The target is an MPN domain-containing protein from Gammaproteobacteria.

Target sequence: MQHALANRQHETFAVLYLNNQHAILDMEELFQGTIDAASVYPREVVRHVLNKGAAAVILCHNHPSGSTQASQADIQITRRLQSALELIDVRVLDHLIVAGSHVVSFTEQGLM

Starting binder sequence: MSDVKELIKFIREAVEILSERAGGSEDSQYRAFQILIRILKILARMPPPSAEFYDALIERLLRQ

The predicted pose of the binder on its target:
Amino acid sequence: MQHALANRQHETFAVLYLNNQHAILDMEELFQGTIDAASVYPREVVRHVLNKGAAAVILCHNHPSGSTQASQADIQITRRLQSALELIDVRVLDHLIVAGSHVVSFTEQGLM
Amino acid sequence: MSDVKELIKFIREAVEILSERAGGSEDSQYRAFQILIRILKILARMPPPSAEFYDALIERLLRQ
């Protein structure tokens, strides 16, 4: 029952890995469930970034409900990941929220 | 324009098509997002595509 309720929310956090020319290297789902500052570990993201040889990333997650609002948790995890990845010279280029038929860009909204 | 802006434009177009075809349930929207992830993984394995290629890829995956 618990996993069925979590699956009904179906928020997924994924990372799009890019090289220095911003070509796609891979995309991976890293976490399912409600995103907050404690649910996505910068250490794990850093490890995957290094394994892919990425120079940049685009963060991506969905709101299956269709909500286009970036939460404070979304903003906080983005800042944490930016800080961690900057230490290894990897840029977070944007964070995209996929909400229904809409995509919300953090850079377009001034959130990063 | 940068390649990042073209990539984001492609993502927006793909999301529109996938979400509209998936229906309104949260489970359907989750599945649409999983297809988007698969599309992007396929693009990672291919040479930089033309606009015609993006259109053809979306159409092919939607038939599956």
């Amino acid at each position: 029952m618990q996993h069925a309720l979590a699956n009904r929310q179906h928020e997924t956090f994924a990372v799009l890995y890019l090289n220095n020319q911003h070509a796609i290297l891979d995309m991976e789902e890293l976490f399912q469930g409600t995103i907050d500052a404690a649910s996505v570990y910068p250490r794990e993201v850093v490890r995957h970034v290094l394994n892919k040889g990425a120079a940049a990333v685009i963060l991506c997650h969905n709101h299956p409900s269709g909500s286009t609002q970036a939460s404070q948790a979304d903003i906080q995890i983005t800042r944490r990941l930016q800080s961690a990845l900057e230490l290894i010279d990897v840029r977070v280029l944007d964070h995209l929220i996929v909400a229904g038929s809409h995509v919300v860009s953090f850079t377009e909204q001034g959130l990063m | 324009m940068s390649d990042v802006k073209e990539l984001i434009k492609f993502i927006r177009e793909a999301v529109e098509i996938l979400s509209e075809r998936a229906g309104g349930s949260e489970d359907s929207q989750y599945r649409a997002f999983q297809i988007l992830i698969r599309i992007l993984k396929i693009l990672a394995r291919m040479p930089p595509p033309s606009a015609e290629f993006y259109d053809a890829l979306i159409e092919r995956l939607l038939r599956q």

Every structure and every effect on binding described here is a computational prediction, not a measurement.

## Variant 1: K41Y and A44Y

Both mutations fall in the binder's second helix. K41 forms a salt bridge with target D26 and a hydrogen bond to the backbone of target M27, while A44 rests against target I24 and L25. The variant scores far below the starting design, which remains the incumbent. No reliable complex is predicted. Tyrosine cannot replace the lysine's charge and may be too bulky for the alanine's place, so either mutation could be responsible.

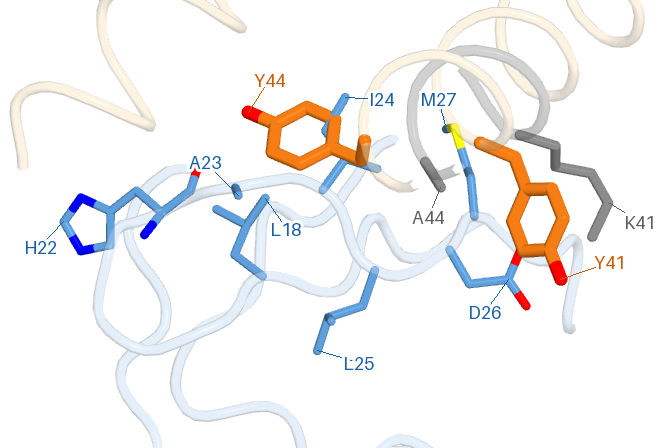
K41Y and A44Y overlaid on the incumbent's pose near target I24, L25, D26 and M27, with old side chains gray, new ones orange and target residues blue. Throughout, dashed lines are the polar contacts of just the one model drawn; some don't hold up in repeat predictions, and the text doesn't count them.

## Variant 2: F33K and I37V

On the same helix, F33 lies against target T12, C60, H61, N62 and V98, and I37 meets target M27. This pair is expected to make a far weaker binder, and its placement on the target is uncertain. Putting a charge where an aromatic ring covered a partly nonpolar surface is probably more disruptive than shortening isoleucine to valine.

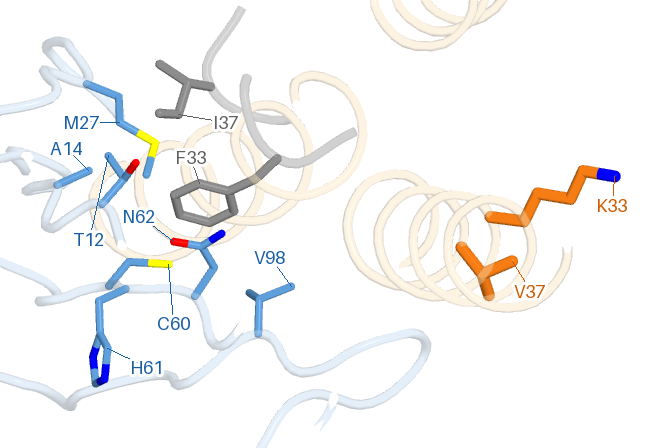
F33K and I37V superposed on the incumbent's pose, among target T12, M27, C60, N62 and V98.

## Variant 3: L7D and K41N

L7, in the binder's first helix, contacts target L16 and I24, and K41 pairs with target D26. The result scores far below the incumbent, with no dependable binding mode. Aspartate is poorly suited to hydrophobic neighbours, and the short, neutral asparagine cannot keep the salt bridge, so both mutations plausibly cost something.

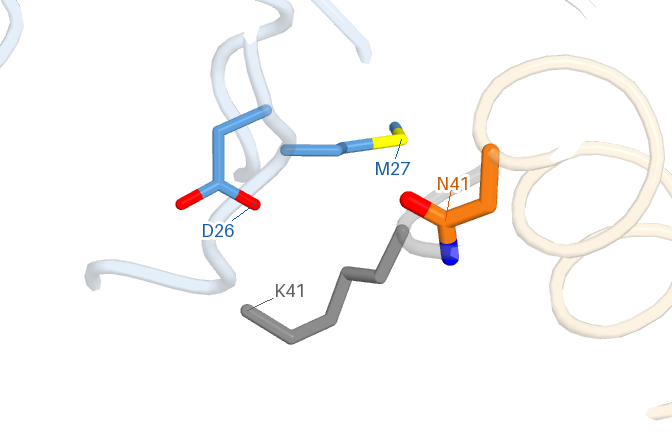
K41N beside target D26 and M27.

## Variant 4: Y30G and L43F

In the second helix, Y30 leans on target H10 and L43 on target I24. The variant scores about level with the incumbent, which is retained. Binder G30 only grazes target N62, and F43 only grazes target I24. Binder I37 gains contact with target A14, while binder Q29 loses target P64. Removing a whole ring at no apparent net cost suggests that Y30 is dispensable.

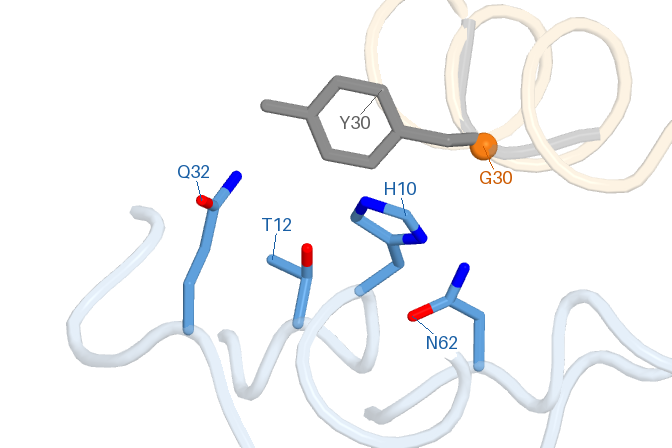
Y30G with target H10, T12, Q32 and N62.

## Variant 5: I11T and L40T

Binder I11, in the first helix, touches target L96, and L40, in the second, touches target M27. With threonine at both positions, a much weaker binder is expected. The prediction settles on no trustworthy pose. Smaller, more polar side chains would probably leave these hydrophobic residues poorly covered, although the two effects cannot be separated.

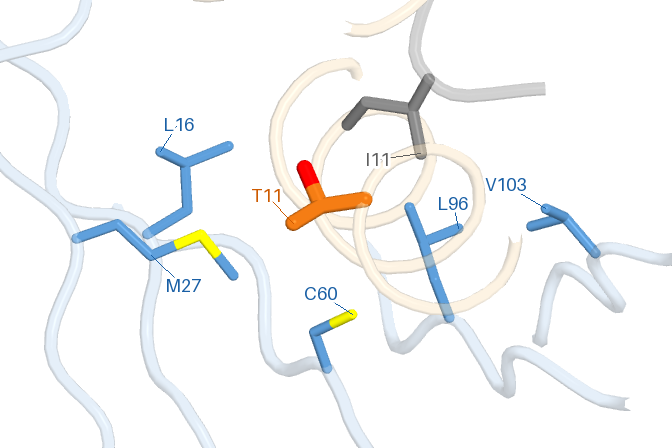
I11T placed on the incumbent's pose, near target L16, L96 and V103.

## Variant 6: E16L and L40E

Binder E16, in the first helix, brushes target S101, whereas L40 sits against target M27. The variant falls far below the incumbent in score and yields no convincing complex. L40E is the likelier cause, since it brings a carboxylate to a nonpolar surface, while E16 has little contact to lose.

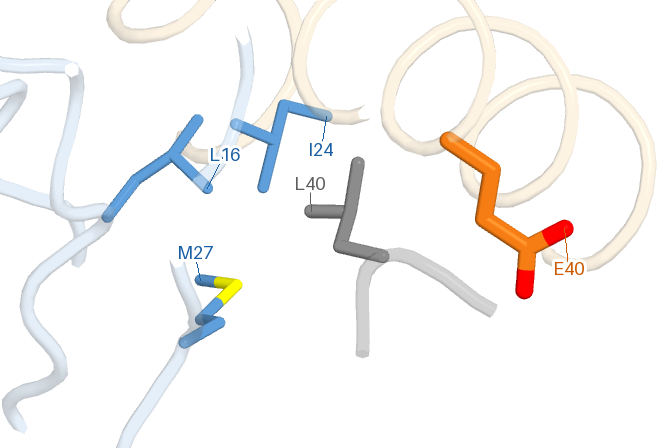
L40E overlaid on the incumbent's pose, facing target L16, I24 and M27.

## Variant 7: L7P and E26I

Binder L7 lies against target L16 and I24, and binder E26, early in the second helix, meets the target loop at P64 and S65. Predicted binding is far weaker than the incumbent's, and the docked arrangement is unreliable. Proline removes the leucine's reach and may distort the first helix. Any added cost from E26I is unknown.

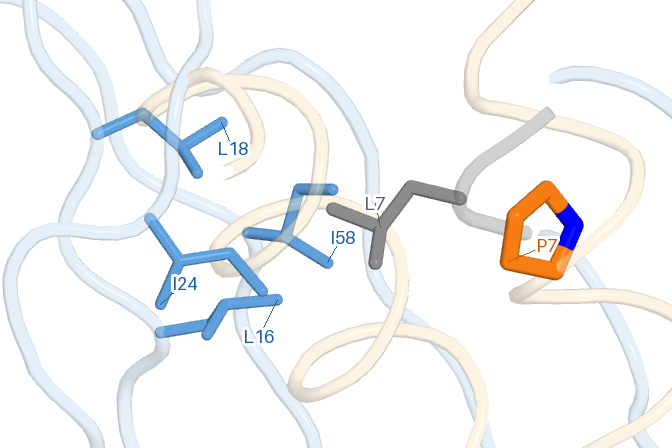
L7P superposed on the incumbent's pose beside target L16, L18, I24 and I58.

## Variant 8: D3P and L7A

Near the binder's N terminus, D3 lightly touches target Q21 and H22, a helical turn before L7 meets target L16 and I24. This variant scores far below the incumbent and has no well-defined pose. Alanine favors helices, so its likely shortcoming is the hydrophobic space it leaves empty, though the proline could also contribute.

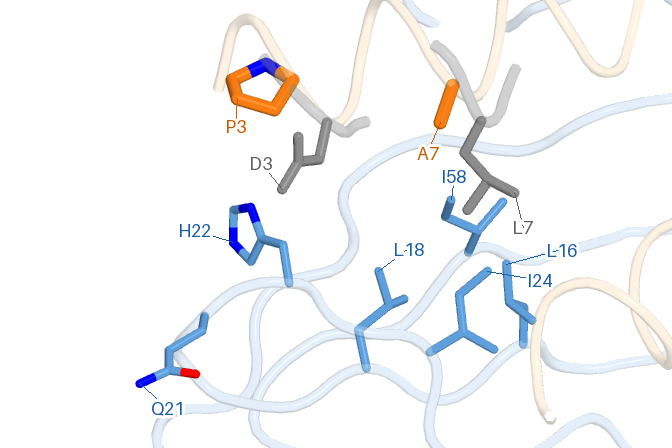
D3P and L7A near target L16, Q21, H22 and I24.

## Variant 9: D27E and P49Q

Binder D27, in the second helix, makes glancing contact with target H10, and P49, in the loop after that helix, has no consistent partner. The variant scores above the incumbent and replaces it, so both mutations are carried forward. Binder E27 still only brushes target H10, Q49 skims target I24, and binder F33 gains target A14. These small shifts do not explain the gain well. Glutamate's greater helix propensity may help, but neither mutation is tested alone.

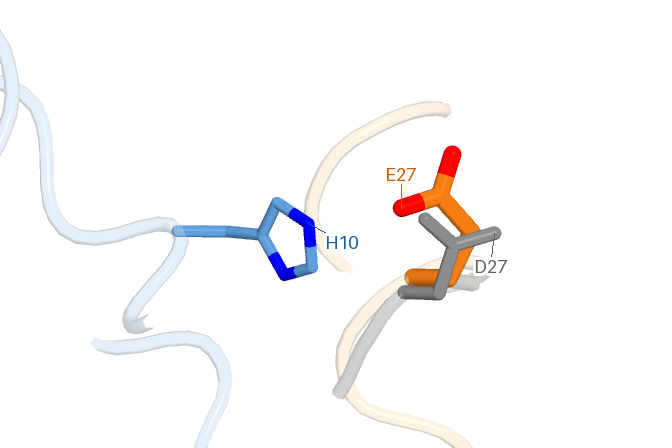
D27E next to target H10.

## Variant 10: D3P and I35R

In the new incumbent, neither D3 in the first helix nor I35 in the second holds a steady contact with the target. The variant is expected to be a stronger binder and becomes the incumbent, keeping both mutations. Binder P3 grazes target Q21 and H22, while R35 still has no regular partner. Binder I37 gains target E29, but F33 loses target A14 and Q34 loses its hydrogen bond to target E29.

The contacts offer no clear explanation. Proline is often comfortable at the start of a helix, and arginine may suit an exposed site better than isoleucine. The acceptance of D3P here also points to L7A as the main liability in variant 8.

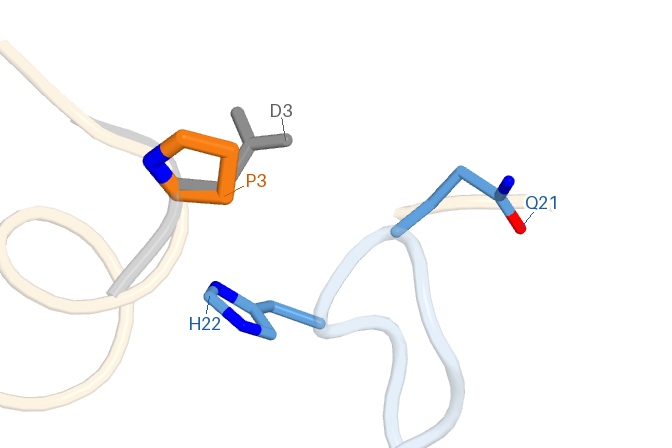
D3P beside target Q21 and H22.

## Variant 11: F33W and I37K

Binder F33 now contacts target C60, N62 and V98, and I37 contacts target M27 and E29. The variant scores below the incumbent. W33 hydrogen-bonds to target T12 and E29 and reaches target A14 and M27, but leaves C60. K37 adds a salt bridge with target E29, to which binder Q34 also bonds. Meanwhile binder Y30 loses its contacts with target T12 and E29, and binder I8 loses target I58. The larger ring may displace its neighbours, and the new polar bonds may not repay the cost of shedding water.

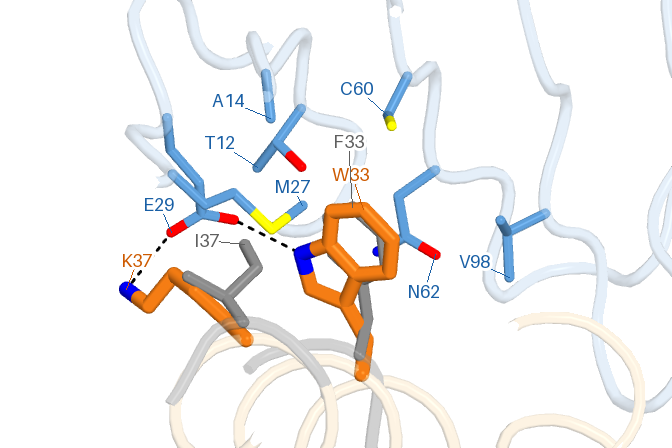
F33W and I37K among target T12, M27, E29, C60, N62 and V98.

## Variant 12: Q34K and D55R

Binder Q34, in the second helix, only skims target E29, and D55, in the third, has no lasting contact. Predicted binding is essentially unchanged, and the incumbent stays. K34 forms a salt bridge with target E29, while R55 finds no steady partner. Binder F33 gains target T12, but Y30 loses target T12 and E29, and binder Q29 loses target P64. The lysine may simply trade one interaction with target E29 for another.

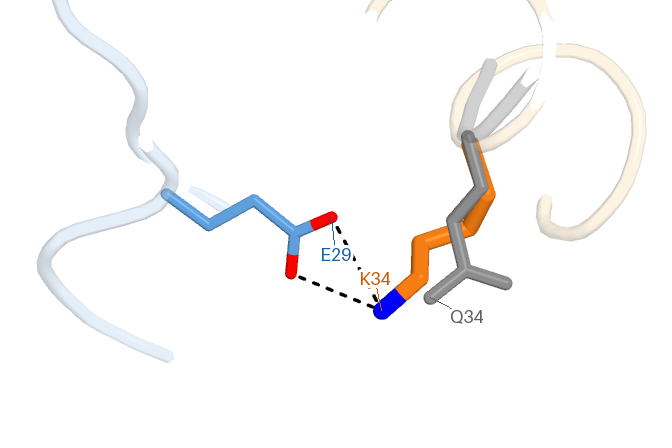
Q34K with target E29.

## Variant 13: L7I and F33E

These mutations replace the binder's leucine against target L16 and I24 and its phenylalanine against target C60, N62 and V98. The design scores far below the incumbent. Binder I7 keeps only target I24, and E33 keeps only target N62, now with a hydrogen bond. Binder Q34 bonds to target E29, but binder E26 loses target P64 and S65, and E27 loses target H10. Lost nonpolar contact at both mutated sites is the likely reason, and even a leucine isomer may have the wrong shape at position 7.

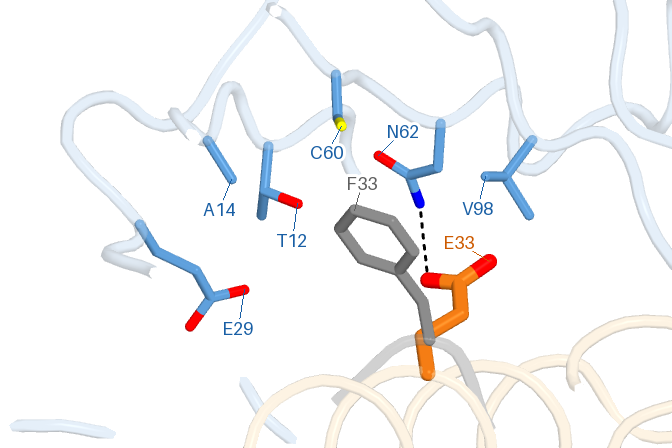
F33E near target T12, C60, N62 and V98.

## Variant 14: I8L and E26S

Binder I8, in the first helix, touches target I58, D94 and L96, while binder E26 lies along target P64 and S65. A weaker binder is expected from this pair. L8 retains only target L96. S26 leaves the loop, instead contacting target N7 and hydrogen-bonding to target H10. Isoleucine's branching and glutamate's reach may each fit better, but their shares of the loss are unresolved.

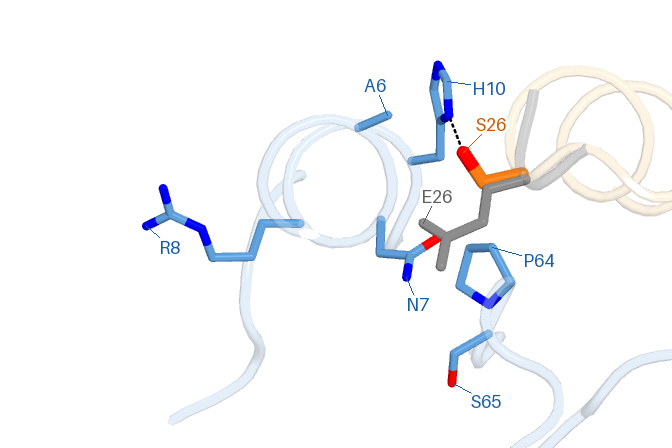
E26S with target N7, H10, P64 and S65.

## Variant 15: Y30S and Q34K

Binder Y30 contacts target H10 and T12 and hydrogen-bonds to target E29, which Q34 touches lightly. The variant scores on a par with the incumbent and is not adopted. S30 makes only faint contacts, while K34 reaches target T12 and forms a salt bridge with target E29. Binder F33 gains target T12 and H61, and I37 loses target E29. Together with variants 4 and 12, this suggests that neither the tyrosine nor the added salt bridge matters much.

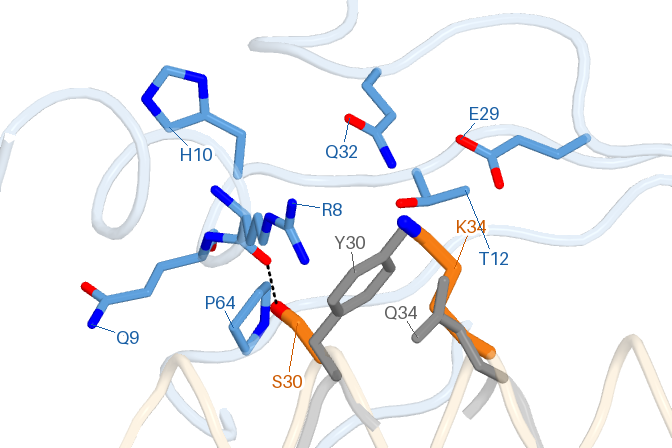
Y30S and Q34K near target H10, T12 and E29.

## Variant 16: L40F and L43F

In the second helix, L40 meets target M27 and L43 meets target I24. The double phenylalanine variant scores below the incumbent. F40 spreads across target L16, I24 and M27, and F43 keeps target I24. Binder L7 shifts from target I24 to L18 and I58, F33 gains target A14, and I8 loses target I58 and L96. Since L43F appears tolerated in variant 4, crowding of the first helix by F40 is the more plausible cause.

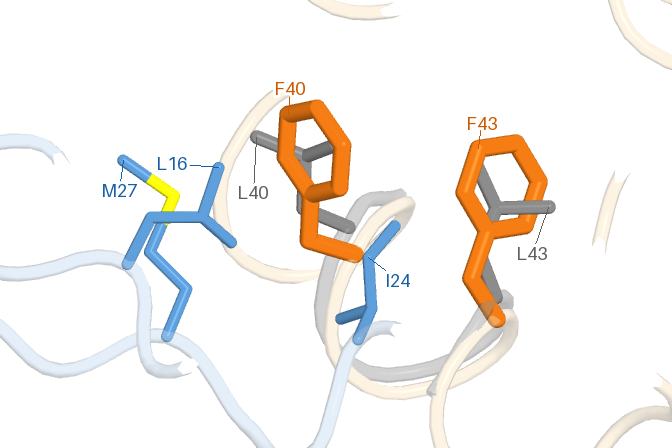
L40F and L43F against target L16, I24 and M27.

## What the target favors

The best design is variant 10, which carries D3P, D27E, I35R and P49Q. It scores far above the start and has a confidently predicted interface.

Final binder sequence: MSPVKELIKFIREAVEILSERAGGSEESQYRAFQRLIRILKILARMPPQSAEFYDALIERLLRQ

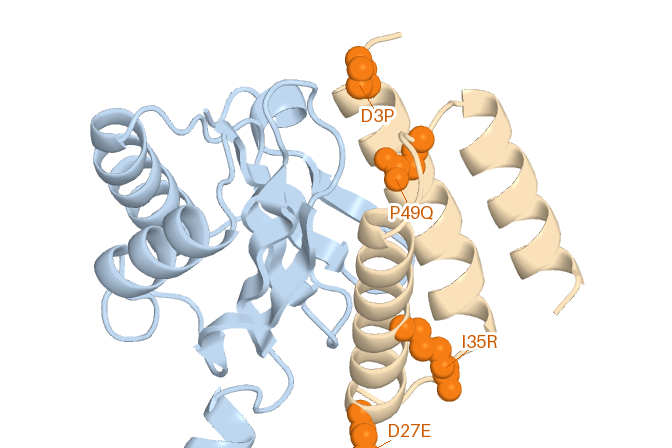
The final complex, with the target pale blue, the binder pale orange and side chains that differ from the start as orange spheres.

The predictions favor a close hydrophobic fit between the binder's first two helices and the target's strands. Binder L7 covers target L16 and I24, I8 and I11 meet target L96, F33 covers target C60 and V98, and I37 and L40 meet target M27. Leucine at positions 7 and 40 and phenylalanine at 33 have the strongest support, since every variant replacing them scores lower, although always alongside a second mutation.

Around this core, the predictions favor keeping binder K41 opposite target D26, a small residue at 44, and binder E26 by target P64 and S65. Binder R12 pairs with target E108, V15 contacts target V98 and V103, and S19 bonds to the backbone of target G100 and S101, but these positions are untested.

Binder positions 30, 34 and 43 appear tolerant, and the predicted gains come from peripheral mutations that leave the core residues in place. The changes to avoid are charged, polar, smaller or bulkier side chains in that core, even when they offer a new hydrogen bond or salt bridge.